Researcher: The target is a DUF7678 domain-containing protein, possibly just one domain of it. Its sequence is: MKIKFTKFEKNDNWVNGLVNDGEFYFEAKLFEEGSIHGINEGRVSKLSISIGDSWTGFKTCITNYDRGWDIKPQTAIAQAVYNEVLDFLENAPKTRFDY

The starting antibody Fv, numbered sequentially along each chain, is: VH: EVQLQESGPSLVKPSQTLSLTCSVTGDSVAEDEWSWIRKFPGNKLEYMGYIDHAGDTFYHPSLKSRISITRDTSKNQHYLQLSSVTTEDTATYYCANYDFVYWGEGTLVTVSA VL: DIVLTQSPATLSVTPGDSVSLSCRASQSVSFQLHWYQQKSHESPRLLIKYAEKLESGIPSRFSGSGSGTDFTLSINSVETEDFGMYFCQQEYSSLYTFGGGTKLEIK

Predicted structure:
């Protein structure tokens, strides 16, 4: 699964990117350190994943976490995309110090 | 329910440091991110910056040389300091939580000779 | 900076009218656009997150739409308690910015 950032900037906690050249789009709030609000107390406190190469509304949203689950991944494909995106984000460089 | 309350002087002289306290109840300052926003005469809102759960800060670039946001987790408070103030810093100052759902009541700070 | 331009600056209406307020961003902010109400002598109150998601406790006469650069806040059948200032705010970047506001006033 090919995952890349389309927005990843120094001193900015908001990131976005693509899965498989635009089959899925993600947006996340990413911290340098984990918190009680993050998924698995990790670095990601907000995450949306949608079908396509951009946000087009909640109708195409397959995963939404906002300091708690709003839309859990419901299919095997959605779960796989979620797992890969989360792993990609948790291993991302720190934006405040390394960018 | 989360509640925020700003406190500090309402009058500051030019060139002095503006110092405000935000007291938080119903949530832990140590576990979250906390912001300062100000509203100028004429209803213009300006985001000033935040302190996050790890104590790391973000500051508006135009304020970066003059601003400091700090916290005292034992008192459940966070603080704003703005140095070298001018009359253009006259505004109502708000503290707010991470997604701006909870705001303090705001405190008017006038910078005047 | 991402500039948010709100229009109109002032909207004069009679209670019961339906209205729409515009917010235009200088670049795409995706869906990361929020709407606030601020009445005289009060703190801002979050109405809508992520362009269209109504906050808990906000009356259903409020709704939002849009993505990218063009966003709309709609109020169906304005009530007397709705008069005040309305601001949009983007969180696409950690350098959060607010629109200049729309004043909703009684005609």
């Amino acid at each position: 699964m090919k995952i890349k950032f389309t927005k990843f900037e120094k001193n900015d906690n908001w990131v976005n990117g693509l899965v498989n050249d635009g089959e899925f789009y993600f947006e996340a709030k990413l911290f340098e350190e984990g918190s009680i609000h993050g998924i698995n107390e990790g670095r990601v406190s907000k995450l949306s994943i949608s079908i396509g190469d951009s946000w087009t509304g909640f109708k195409t949203c397959i995963t939404n976490y906002d300091r708690g689950w709003d839309i859990k991944p419901q299919t095997a494909i959605a779960q796989a995309v979620y797992n890969e995106v989360l792993d990609f984000l948790e291993n991302a460089p720190k934006t405040r110090f390394d960018y | 329910e989360v509640q925020l309350q700003e406190s500090g002087p309402s009058l500051v002289k030019p060139s002095q440091t503006l110092s405000l306290t935000c007291s938080v109840t119903g949530d832990s300052v140590a576990e979250d991110e906390w912001s300062w926003i100000r509203k100028f005469p004429g209803n213009k809102l300006e985001y000033m910056g935040y302190i996050d759960h790890a104590g790391d800060t973000f500051y508006h670039p135009s304020l970066k040389s003059r601003i400091s946001i700090t916290r005292d987790t034992s008192k459940n408070q966070h603080y704003l300091q703005l140095s070298s103030v001018t009359t253009e810093d006259t505004a109502t100052y708000y503290c707010a939580n991470y997604d701006f759902v909870y705001w303090g009541e705001g405190t008017l700070v006038t910078v005047s000779a | 900076d991402i500039v948010l331009t709100q229009s109109p600056a002032t909207l004069s209406v009679t209670p019961g009218d339906s209205v729409s307020l515009s917010c235009r961003a200088s670049q795409s902010v995706s869906f990361q656009l929020h709407w606030y109400q601020q009445k005289s002598h009060e703190s801002p109150r979050l109405l809508i997150k992520y362009a269209e998601k109504l906050e808990s406790g906000i009356p259903s006469r409020f709704s939002g739409s849009g993505s990218g650069t063009d966003f709309t806040l709609s109020i169906n059948s304005v009530e007397t308690e709705d008069f005040g200032m309305y601001f949009c705010q983007q969180e696409y970047s950690s350098l959060y910015t607010f629109g200049g506001g729309t004043k909703l006033e009684i005609k």

Where does it sit?

Modeller: Across a face of strands and loops that mixes aromatic and charged side chains. The structures and binding outcomes here are all predictions, with no measured affinities behind them.

Researcher: The first candidate combines heavy Y50R and Y98R. Y50, in CDR-H2, hydrogen-bonds to target N13, and Y98, in CDR-H3, rests against target R67. How does it look for binding?

Modeller: Poor; predicted binding deteriorates. R50 only grazes N13, and R98 puts a positive charge beside R67. Either the lost bond or the repulsion could be responsible.

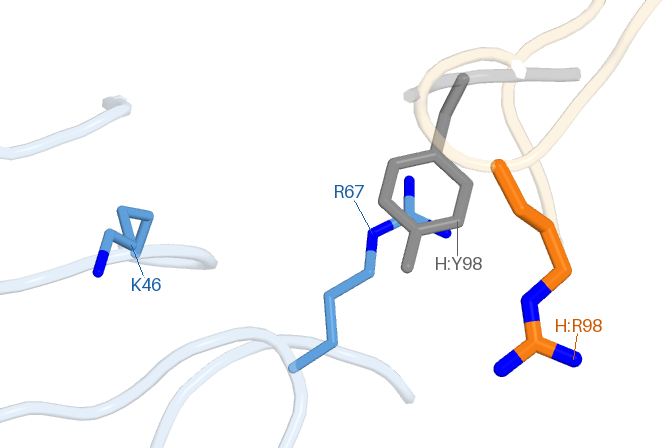
Heavy Y98R near target K46 and R67, with the old side chain gray, the new one orange and target residues blue. Dashes in these pictures mark polar contacts in a single prediction; some don't hold up in repeat predictions, and the text doesn't count them.

Researcher: Heavy F58 brushes target N11 and R96, while light K53 lies against target F58 and salt-bridges to D70. Predict the effect of heavy F58Q with light K53R on complex formation.

Modeller: It is predicted to be unaffected. Q58 hydrogen-bonds to the N11 backbone and R53 keeps the lysine's partners, though heavy T57 loses its backbone bond to target R96. The changes may offset each other.

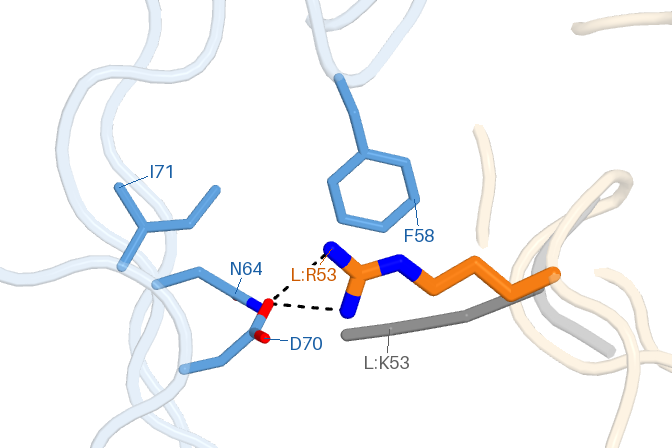
Light K53R with target F58, N64, D70 and I71.

Researcher: Heavy D52 sits against target F31, and light S30 hydrogen-bonds to target E27. What's the verdict on heavy D52Y with light S30K?

Modeller: Unfavorable: much weaker predicted binding. Y52 still meets F31, but K30 forms no salt bridge to replace the E27 bond, and heavy A54 loses touch with target E33. Either larger side chain might disturb the fit.

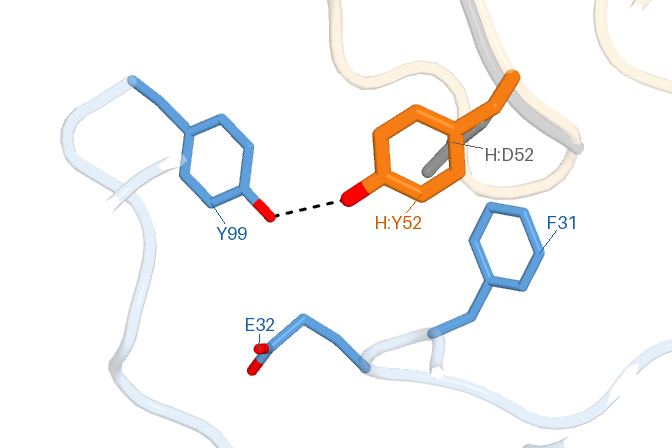
Heavy D52Y with target F31, E32 and Y99.

Researcher: Heavy E31, in CDR-H1, touches target I36 and bonds through its backbone to H37. How does E31L look?

Modeller: Unremarkable, with predicted binding unchanged. Leucine keeps both interactions, so the charge here seems dispensable.

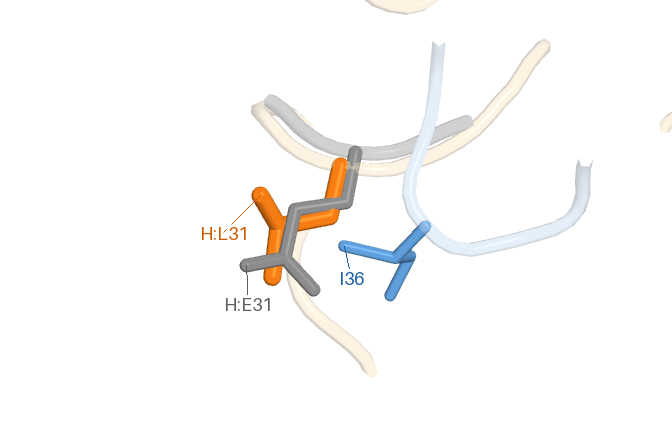
Heavy E31L beside target I36.

Researcher: Back to heavy Y98, against target R67. What do you predict for Y98K alone?

Modeller: Complex formation is predicted to be strongly disfavored. The lysine lies against target K29, like charge against like. With K46 and R67 also nearby, this patch probably repels positive side chains.

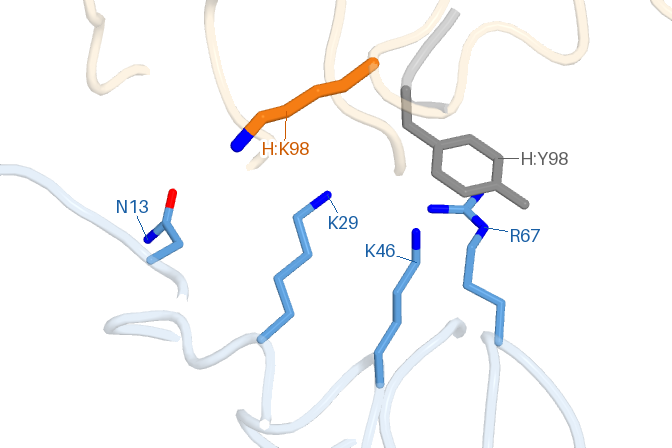
Heavy Y98K among target N13, K29, K46 and R67.

Researcher: Light Y92, in CDR-L3, contacts target K7 through ring and backbone, and hydrogen-bonds to N16. Your verdict on Y92W?

Modeller: Indifferent: no real change in predicted binding. Tryptophan keeps the K7 interactions and leans on N16, perhaps making up for the lost hydrogen bond.

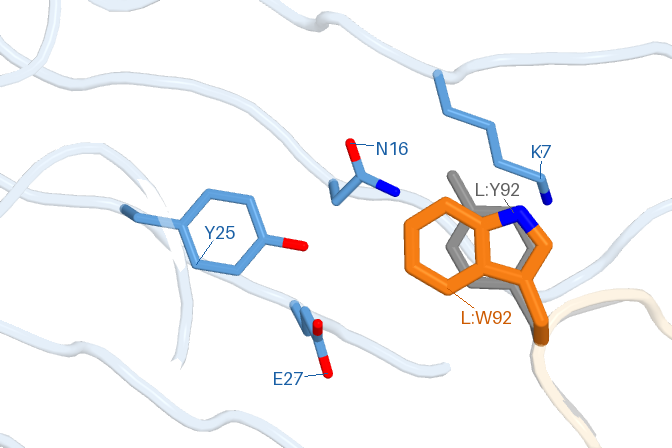
Light Y92W with target K7, N16, Y25 and E27.

Researcher: How does heavy Y98D with light S93M look? The tyrosine rests on target R67, and the serine hydrogen-bonds to target D12.

Modeller: Promising: predicted binding improves, and this candidate becomes the current lead. D98 salt-bridges to target K29 and R67, and heavy E33 switches from K29 to R67. M93 gives up the D12 bond and makes only glancing contact. Matching the basic patch with an acid is a plausible explanation, though the replacements' shares cannot be separated.

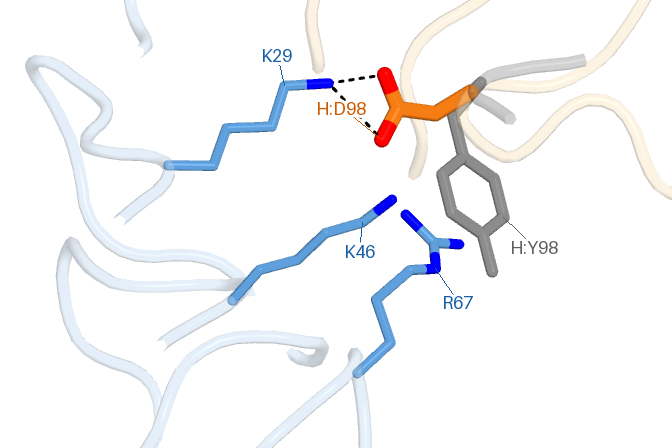
Heavy Y98D with target K29, K46 and R67.

Researcher: On that lead, heavy D56 in CDR-H2 lies against target R96. Predict the outcome of D56W.

Modeller: Complex formation is expected to be unaffected. Tryptophan also lies against R96, and its extra bulk finds no new partner.

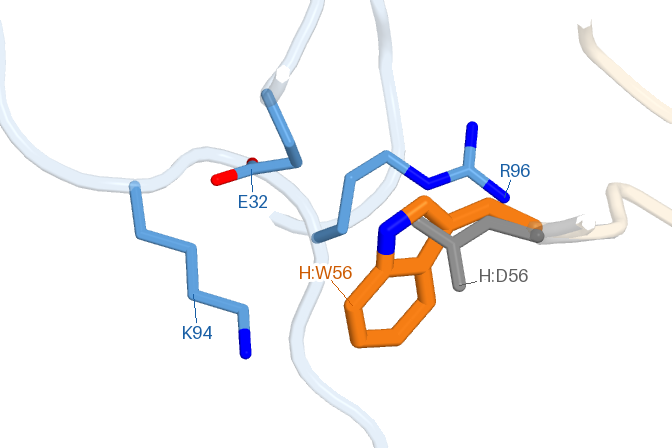
Heavy D56W near target E32, K94 and R96.

Researcher: Light S94, in CDR-L3, nestles against target D12, bonding to it through backbone and side chain, and also bonds to the N13 backbone. What's the verdict on S94G?

Modeller: Unfavorable: far weaker predicted binding. Only the backbone bond to D12 survives, and light Y96 loses its bond to target W14. The serine hydroxyl probably anchors this loop.

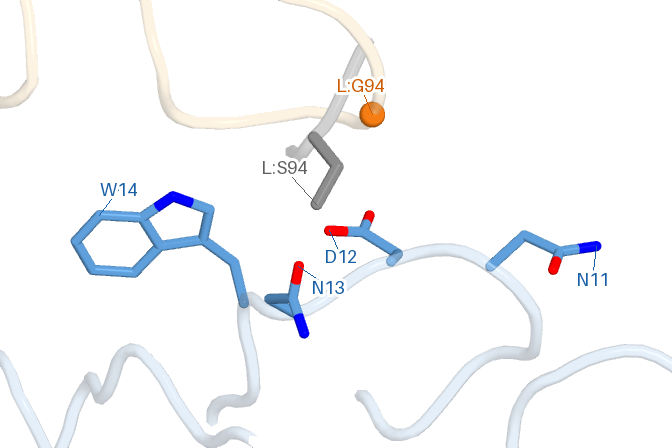
Light S94G with target N11, D12, N13 and W14.

Researcher: Light M93 skims target K7, D12 and W14, while light Y96 hydrogen-bonds to W14 and K29. How do M93N and Y96K look together?

Modeller: Unremarkable; modelled binding holds steady. N93 stays peripheral, while K96 loses the tyrosine's bonds and approaches the like charge of K29. Heavy E33 returns to K29, which may compensate, but the contacts don't fully explain this tolerance.

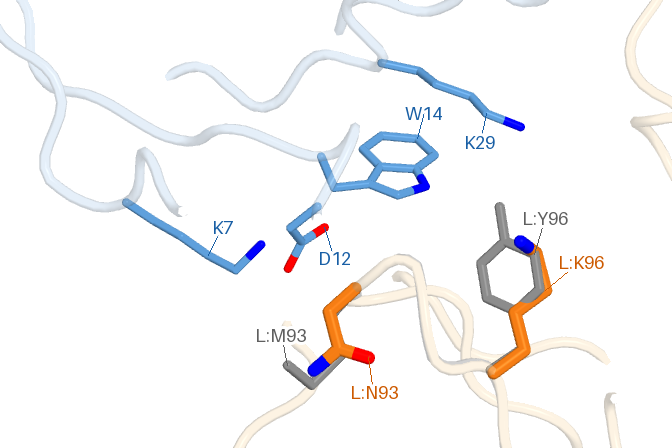
Light M93N and Y96K with target K7, D12, W14 and K29.

Researcher: Now pair light M93N, at that loosely touching position, with heavy D56S, replacing the aspartate against target R96. Your prediction?

Modeller: No effect on complex formation is predicted. S56 has no lasting target contact and N93 remains marginal. Together with the tryptophan result, this suggests heavy position 56 contributes little.

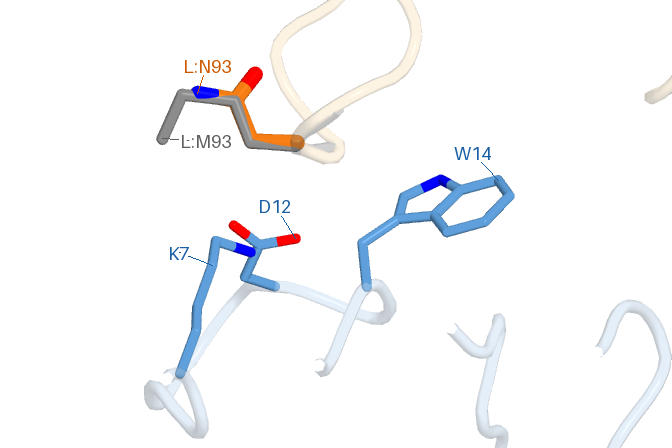
Light M93N, from the pairing with heavy D56S, near target K7, D12 and W14.

Researcher: Heavy A54 touches target E33. What's the verdict on A54S, again with light M93N?

Modeller: Indifferent: predicted binding stays about the same. S54 keeps the E33 contact without adding a hydrogen bond, and N93 again just skims the surface.

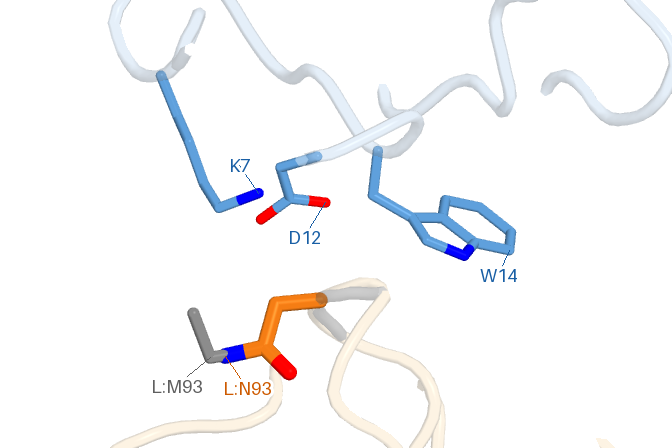
Light M93N, from the pairing with heavy A54S, near target K7, D12 and W14.

Researcher: How does light M93G look, removing the side chain that brushes target K7, D12 and W14?

Modeller: Poor; computed binding deteriorates. Glycine no longer reaches K7, and light Q32 loses contact with target E27. Since methionine and asparagine both touch so lightly, the cost may come from a more flexible CDR-L3.

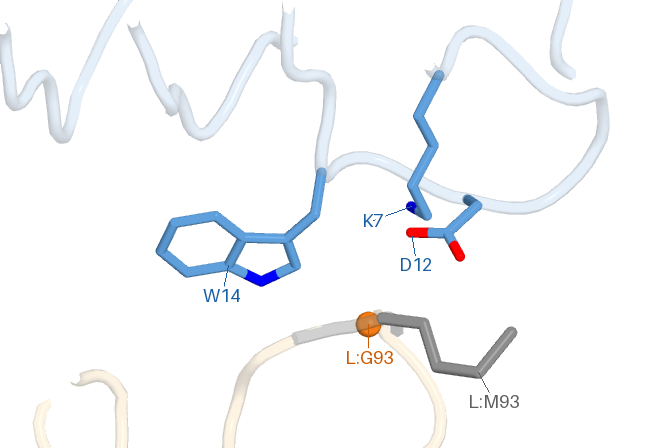
Light M93G near target K7, D12 and W14.

Researcher: Return to light S94, bonded to target D12 and N13. Predict the outcome of S94K.

Modeller: Complex formation is predicted to be heavily disfavored. Lysine lies along both residues but keeps only the backbone bond to D12, with no salt bridge. As with glycine, losing the small hydrogen-bonding side chain is the likely cause.

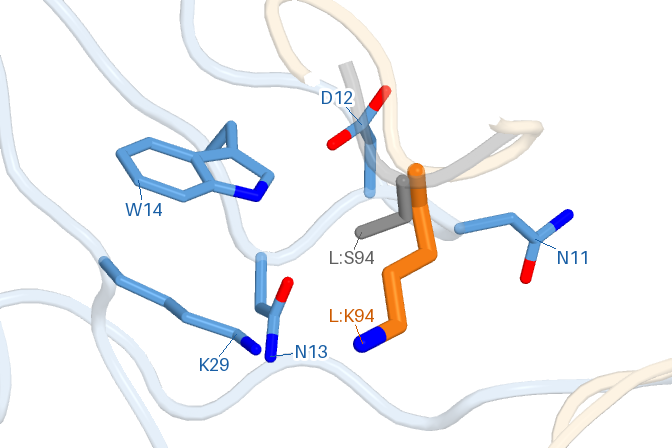
Light S94K with target N11, D12, N13, W14 and K29.

Researcher: Light Q32, in CDR-L1, rests against target W14 and E27. What's the verdict on Q32R?

Modeller: Favorable: stronger predicted binding, so it joins the current lead. Arginine keeps those contacts, salt-bridges to E27, hydrogen-bonds to target S48 and reaches W55. Its long, flat-tipped cation probably suits an acid flanked by tryptophans, outweighing hydrogen bonds lost by light E52 and E91.

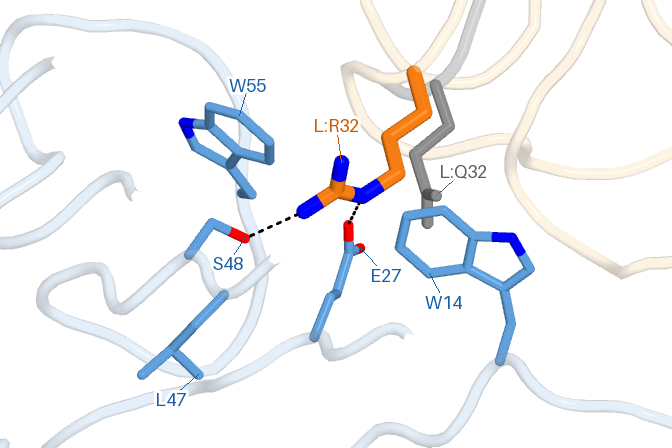
Light Q32R with target W14, E27, L47, S48 and W55.

Researcher: Heavy D32, in CDR-H1, salt-bridges to target R67. How does D32S look?

Modeller: Unremarkable, with no shift in predicted binding. Serine hydrogen-bonds to target H37 instead, and other heavy-chain acids near R67 may cushion the loss.

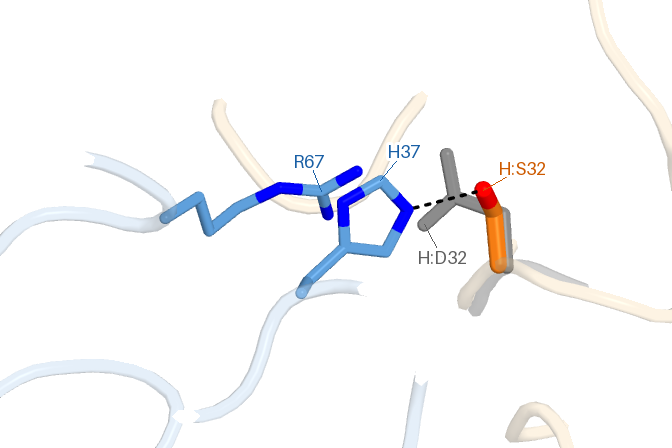
Heavy D32S with target H37 and R67.

Researcher: Which design comes out best overall?

Modeller: The one carrying heavy Y98D, light S93M and light Q32R. It is predicted to bind better than the start, with a confidently modelled interface. Its sequence is: VH: EVQLQESGPSLVKPSQTLSLTCSVTGDSVAEDEWSWIRKFPGNKLEYMGYIDHAGDTFYHPSLKSRISITRDTSKNQHYLQLSSVTTEDTATYYCANDDFVYWGEGTLVTVSA VL: DIVLTQSPATLSVTPGDSVSLSCRASQSVSFRLHWYQQKSHESPRLLIKYAEKLESGIPSRFSGSGSGTDFTLSINSVETEDFGMYFCQQEYMSLYTFGGGTKLEIK

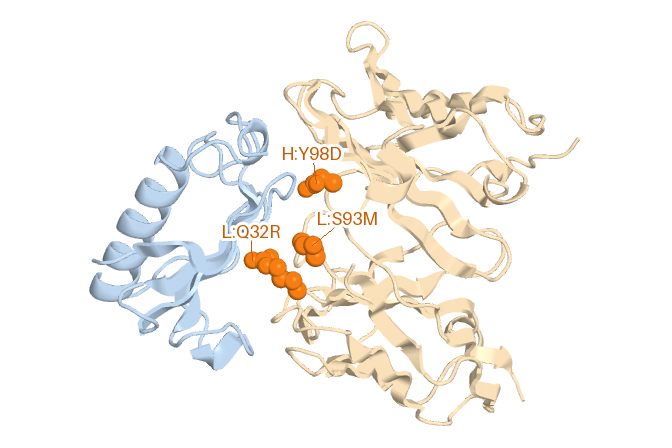
The whole final complex, with the target pale blue, the binder pale orange and side chains that differ from the start as orange spheres.

Researcher: So what does this target want from a binder?

Modeller: The predictions favor an acid at heavy 98, facing target K29 and R67, and arginine at light 32, meeting target E27 beside W14 and W55. They also favor keeping serine at light 94 for the target's D12–N13 loop. Around these, heavy H53 lies against target F31, and light F31 and Y50 cover target W55 and F58, though no replacement probes those roles.

Heavy 31, 32 and 56 and light 92 appear tolerant of the replacements tried. The predictions argue against a positive charge at heavy 98, glycine at light 93 or 94, lysine at light 94, and combining heavy D52Y with light S30K.